# Designing a minibinder against a clostridial ABC transporter

The target is an ABC-type quaternary amine transporter from Clostridia.

Target sequence: MIKVNDLSFAYEKEKVLKNINFELEKGESLAIIGSSGCGKTTLLYLLAGLEKSTRGKILINSQPLTEIRAKSGVILQDYGLFPWKSVYHNLALGLKIRGINKNKIKTKVNFVLKKLKIFKFKDKYPAELSGGQKQRVAVGRSLILEPDLLLMDEPFSALDALTREEMQNLILKIHQQEDLTFVLVTHDIREAAFLGKKIAVIKAGKIVKILENPYFGEKNLREKQEFFNLQKKLRHLMGLKSGDEIRDEK

Starting binder: MKLSKEEFLKEAFKVKRKLKNPKIKREIIVKIMIVGSAFSPNGELSEESYEEAQEILDKFEELLEKENK

Backbone model:
Amino acid sequence: MIKVNDLSFAYEKEKVLKNINFELEKGESLAIIGSSGCGKTTLLYLLAGLEKSTRGKILINSQPLTEIRAKSGVILQDYGLFPWKSVYHNLALGLKIRGINKNKIKTKVNFVLKKLKIFKFKDKYPAELSGGQKQRVAVGRSLILEPDLLLMDEPFSALDALTREEMQNLILKIHQQEDLTFVLVTHDIREAAFLGKKIAVIKAGKIVKILENPYFGEKNLREKQEFFNLQKKLRHLMGLKSGDEIRDEK
Amino acid sequence: MKLSKEEFLKEAFKVKRKLKNPKIKREIIVKIMIVGSAFSPNGELSEESYEEAQEILDKFEELLEKENK
Repeated sequence: MIKVNDLSFAYEKEKVLKNINFELEKGESLAIIGSSGCGKTTLLYLLAGLEKSTRGKILINSQPLTEIRAKSGVILQDYGLFPWKSVYHNLALGLKIRGINKNKIKTKVNFVLKKLKIFKFKDKYPAELSGGQKQRVAVGRSLILEPDLLLMDEPFSALDALTREEMQNLILKIHQQEDLTFVLVTHDIREAAFLGKKIAVIKAGKIVKILENPYFGEKNLREKQEFFNLQKKLRHLMGLKSGDEIRDEK
Repeated sequence: MKLSKEEFLKEAFKVKRKLKNPKIKREIIVKIMIVGSAFSPNGELSEESYEEAQEILDKFEELLEKENK
């Protein structure tokens, strides 16, 4: 699905990413973790076609990535909901731009609203929504264009612990049901261990290790010793002491 | 004249480069991605589709104008 070869990126004078190499198969998930300023958001922007690399190349489905892809969906920390548009119209926007007829738009939007359990908010505006509801709208807006790749940058960072777990479960369910490939950028080790089949640790613009999670997608994973063992390994790779970063999520 | 994907992206990134506030720049990046990924590969757009994309560019320009005051 994704192949990244010798990828480097610099903002003018400052080198941000240094010789990044990895592969992600179709239907797999990748979590990218690292501390603030490590380059993980920049890497996501490069995968989205929002930035161009200084060196190296990105292939998606064996095609060079040169611009924003129609089949790539993005969920960023700021969600990007259009505040002057209702929930319905935020979801409809992409279909309208694609020239889909109004009746087909209505059918597709209503289906996604029901699937994400936000149908009752269809006439509401973003200012009237909770954080979790805004995120469900952002997810729906991306999914309605039927992407083959979902790119997420800190998508749950503003949510309390219970809402965060609910949204993580939703993303995992969508991934499994639709065989959707996704890349998640996060600083949260617990989140990376839960959502990443592959987990890439980035330090100072370089991938230091890619781990595979053999327990990915298992029922009740959050309660298993293997999950805690994986988190301990990730903390060690990031150079963190026990407790420094992990806390109870609300 | 039709607003193409290339024209939309050119104008949208032009506004982004001129903006100073990093939070607003991040918000615009999200919207650029949403609109940019929505364009069909074959480039067929209805008149209504042009109006939607142009409305979004107009909103970006308004943000820039407010920042410059």

Every structure here is modelled, and every gain, loss or tie is calculated rather than measured.

## The central helix and the charged patch

The first variant, V35F+A38E+L45R, is a poorer predicted binder than the starting design, our initial baseline. On the binder's central helix, Phe35 extends its packing from target Ile97 to Phe82 and Leu93. In the following loop, however, Glu38 loses alanine's fit against target Gly94 and Ile97 and its backbone hydrogen bond to Arg98, possibly outweighing that gain.

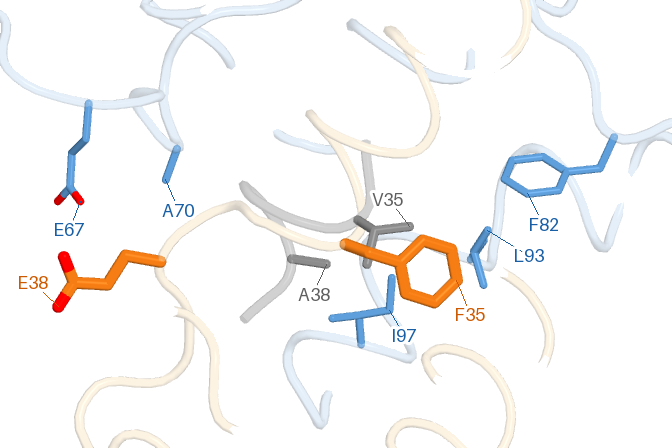
A38E and V35F near target Ala70, Phe82, Leu93 and Ile97 (old binder overlaid on the new pose), with old side chains gray, new ones orange and target residues blue. These views use one predicted model apiece and draw its polar contacts as dashes; the text follows the consensus of the predictions, so the two can differ.

For E48R+E52K+K59N, predicted affinity is far lower. No reliable pose emerges. Glu52, on the binder's third helix, had formed salt bridges with target Lys85 and Lys96, so added positive charge may be repelled here.

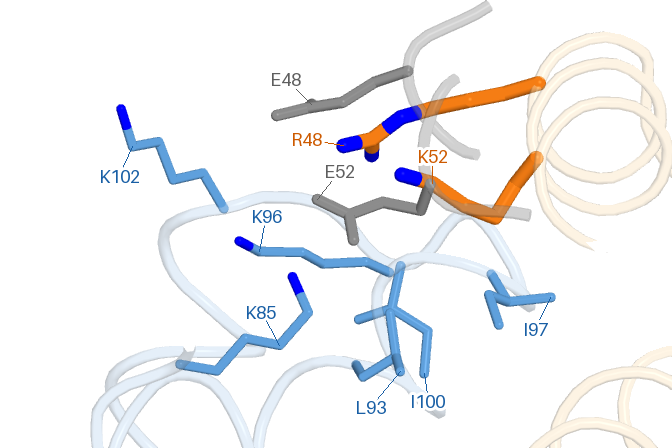
E52K and E48R with target Lys85, Leu93, Lys96 and Ile97.

V30I+I34E+E55R is predicted to be harmful. Binder Ile30 keeps valine's contacts. Glu34 pairs with target Arg141 but gives up packing on Phe82, while Arg55 loses the salt bridge to target Lys85. The new ion pair apparently cannot repay these losses.

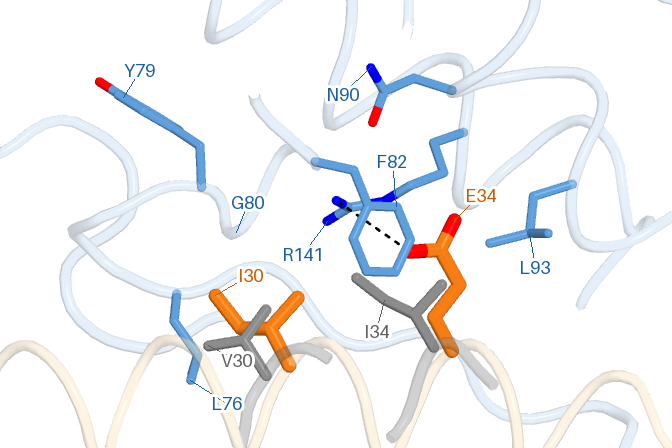
V30I and I34E with target Leu76, Gly80, Phe82 and Arg141.

The predicted effect of I32E+L45F+E52H is strongly negative. Binding geometry becomes uncertain. Binder Ile32 and Leu45 had only grazed the target, making the loss of Glu52's charge a plausible cause.

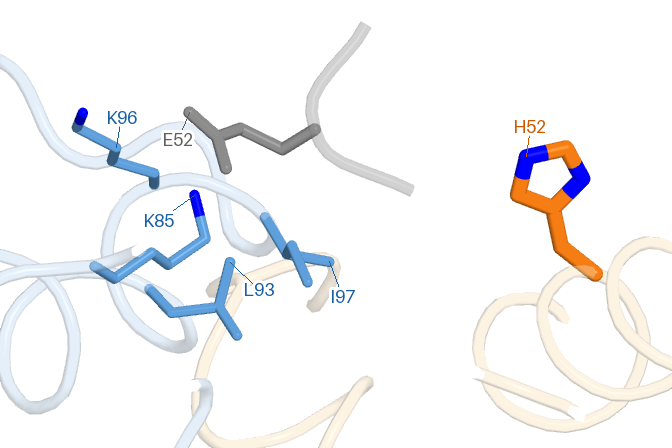
E52H, overlaid on the earlier pose, with target Lys85, Leu93, Lys96 and Ile97.

K5E+I32E+E52D is a much poorer predicted binder. It too lacks a dependable pose. Binder Asp52 keeps the charge but has less reach, and Glu5 replaces a lysine that paired with target Glu67. I32E, shared with the previous variant, could also be responsible.

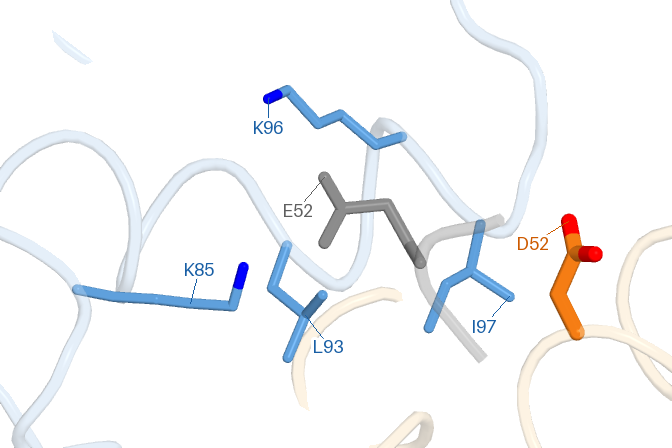
E52D, overlaid on the earlier pose, with target Lys85, Leu93, Lys96 and Ile97.

## The surfaces around target Leu76 and Gly94

With V30Y+A38D+K59F, predicted affinity is lower. Binder Tyr30 leaves target Gly80 and reaches Tyr45, Asp78 and Asp153, hydrogen-bonding to the last. Meanwhile binder Arg26 loses its salt bridge to Asp78, and Asp38 loses contact with target Ile97. The bulky ring may disturb its neighbours.

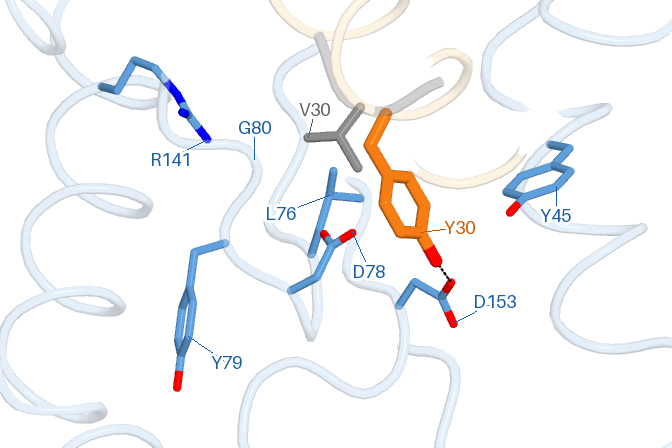
V30Y with target Tyr45, Leu76, Asp78, Gly80 and Asp153.

K31E+I34V+A38F+E48F is predicted to be very harmful. The model cannot place this binder with confidence. Its Lys31 and Ile34 had rested on target Phe82, and Ala38 on Gly94. Shortening residue 34 might leave a gap, while a ring at 38 might not fit.

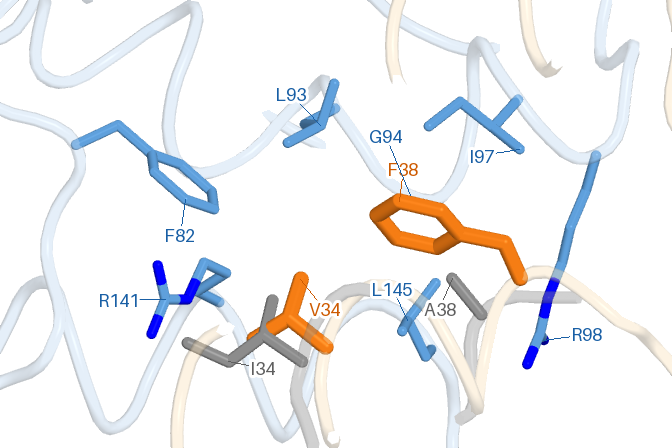
A38F and I34V with target Phe82, Gly94, Ile97 and Arg141.

Predicted affinity is also far lower for E27P+A38E+F39S+E52A. With no trustworthy pose, several explanations remain: proline can disrupt the binder's central helix, Ala52 cannot form salt bridges, and both loop edits replace residues that touched target Ile97.

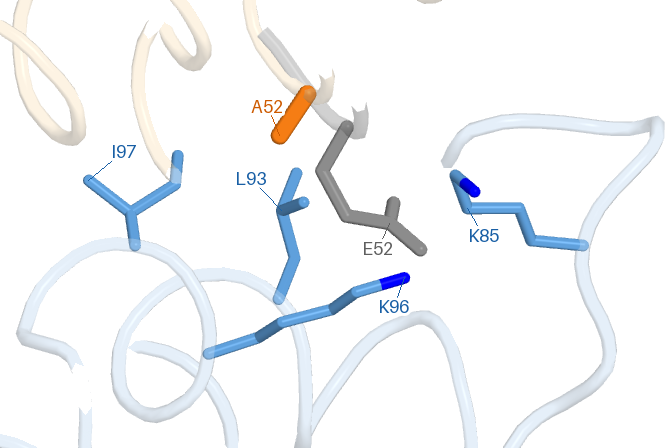
E52A with target Lys85, Leu93, Lys96 and Ile97.

For K5W+F13W+V30Y+E55M, the predicted effect is sharply negative. The pose is again unresolved. The edits remove the binder's charged partners for target Glu67 and Lys85, and enlarge side chains facing Leu50 and Leu76, perhaps causing crowding.

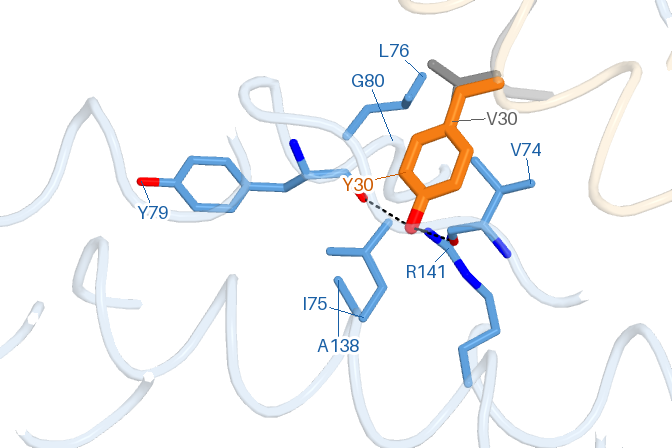
V30Y with target Val74, Leu76, Gly80 and Arg141.

## The pocket beside target Val74

E27Q+M33F+S49G+I56Y is predicted to be harmless, roughly tying the baseline. Binder Phe33 keeps methionine's contacts, including target Leu50, Ile68 and Val74, and adds Gly73. Tyr56 preserves packing on target Phe82 and Leu93. Gly49 loses serine's hydrogen bonds to the target backbone, which seem dispensable in this combination.

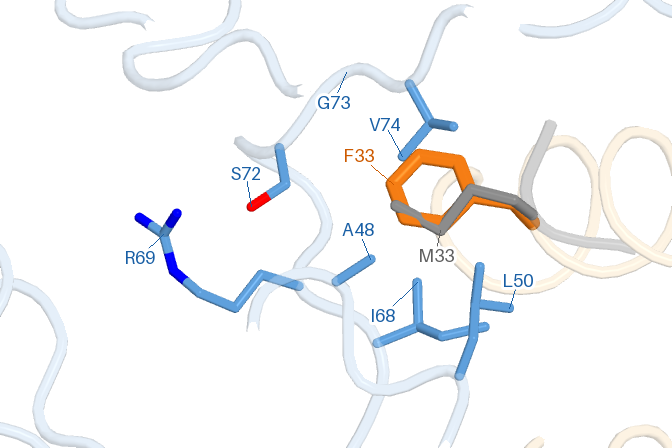
M33F with target Ala48, Leu50, Ile68, Gly73 and Val74.

M33V+P41I+L45W+K59F gives a poorer predicted binder. Its Val33 still touches target Leu50 and Val74 but no longer reaches Ala48, Ile68 or Ser72, suggesting an underfilled pocket. Binder Ile41 gains contact with target Arg98, while residues 37 and 38 lose their backbone hydrogen bonds to it.

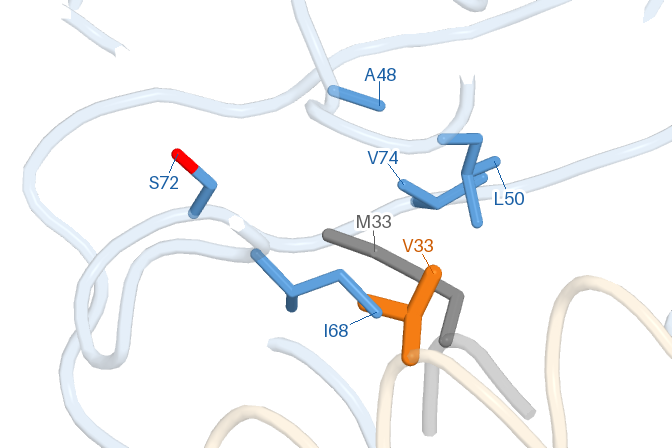
M33V with target Ala48, Leu50, Ile68, Ser72 and Val74.

E27Q+V30M+K31L+M33H is a far better predicted binder and becomes the baseline. Its Met30 retains target Leu76 and Gly80 and also reaches Val74 and Arg141, as a long, flexible chain can. His33 hydrogen-bonds to the backbone of target Ser72. Leu31 offers target Phe82 a nonpolar partner, and Gln27 shifts from Asp78 to Gly80 and Pro83. Closer fit and less charge repulsion may both contribute, but no edit is isolated.

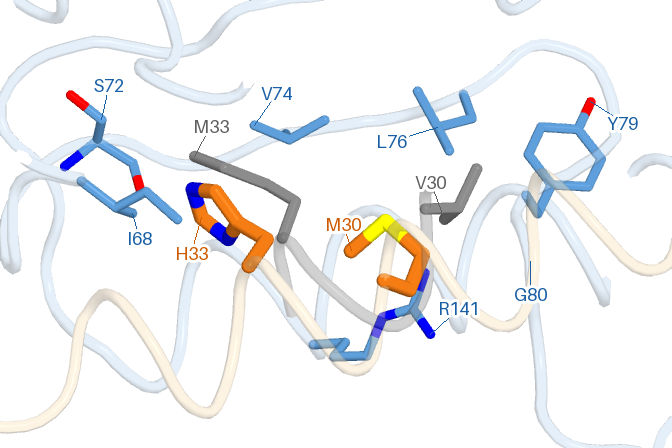
M33H and V30M with target Ile68, Ser72, Val74, Leu76 and Arg141.

## The third helix and neighbouring contacts

Against this new baseline, F13I+V35M+E52Y+K59M has a negative predicted effect. Binder Tyr52 replaces the salt bridge to target Lys85 with a hydrogen bond, while Met59 stays on Trp84. Binder His33 loses its bond to Ser72, and Ile56 loses target Trp84 and Leu93, so the cost may be spread across the interface.

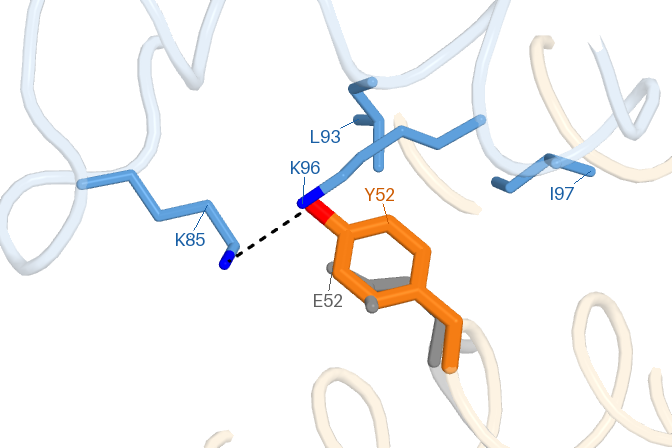
E52Y with target Lys85, Leu93, Lys96 and Ile97.

F39E+S49A+I56Y is predicted to be helpful and is carried forward. Binder Glu39 touches target Ala70, where phenylalanine had no lasting contact. Ala49 stays on target Ile97 without serine's hydrogen bonds, and Tyr56 covers the same residues as isoleucine. Binder Ile34 and Val35 regain target Phe82 and Ile97, respectively, while Glu52 exchanges Lys85 for Lys96. Tighter packing is plausible, though I56Y also appeared in the earlier tie.

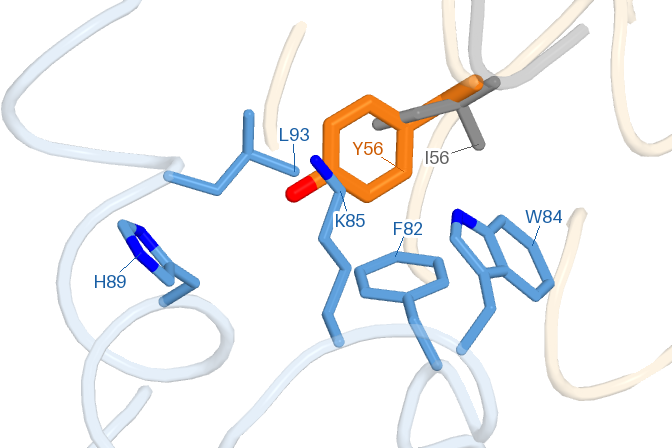
I56Y with target Phe82, Trp84, Lys85 and Leu93.

Predicted affinity is about unchanged with H33M+E39D+E55G, and the baseline stays. Binder Met33 trades the hydrogen bond to target Ser72 for packing on Ala48 and Leu50. Asp39 only brushes target Ala70, and Gly55 gives up the Lys85 salt bridge. Histidine at 33 therefore seems not to be essential.

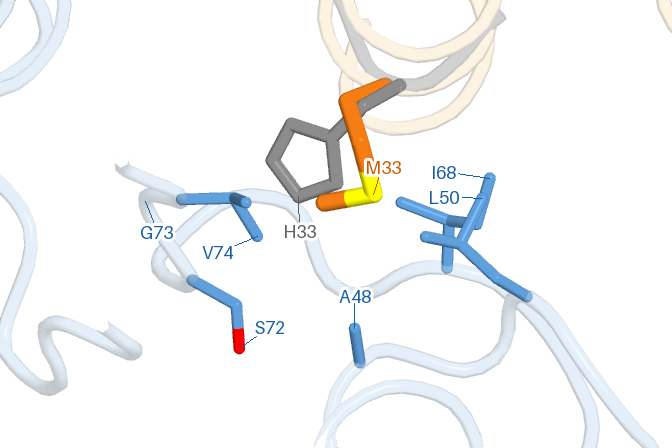
H33M with target Ala48, Leu50, Ile68, Ser72 and Val74.

## What the target wants

The best design combines E27Q+V30M+K31L+M33H with F39E+S49A+I56Y and is a far better predicted binder than the start.

Final binder: MKLSKEEFLKEAFKVKRKLKNPKIKRQIIMLIHIVGSAESPNGELSEEAYEEAQEYLDKFEELLEKENK

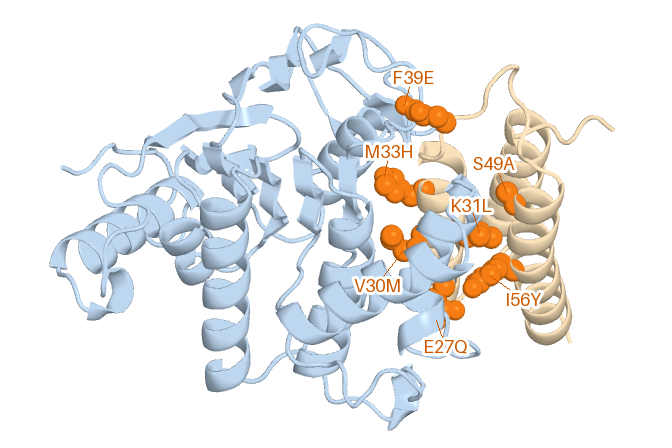
The final complex, with the target pale blue, the binder pale orange and changed side chains as orange spheres.

The predictions favor a central helix with flexible methionine at binder position 30, against target Leu76, and a sizeable residue at 33, beside target Val74; histidine, methionine and phenylalanine all appear acceptable there. They favor nonpolar residues at 31 and 34 against target Phe82, and small alanine at 38.

On the binder's third helix, they favor glutamate at 52 near target Lys85 and Lys96, tyrosine or isoleucine at 56 against Phe82 and Leu93, and lysine at 59 along Trp84. Binder positions 49 and 55 can be small.

They disfavor tyrosine at binder position 30, valine at 33, larger or charged residues at 38, and replacing Ile34, Glu52 or Lys59. Because every variant combined several edits, each preference remains an inference.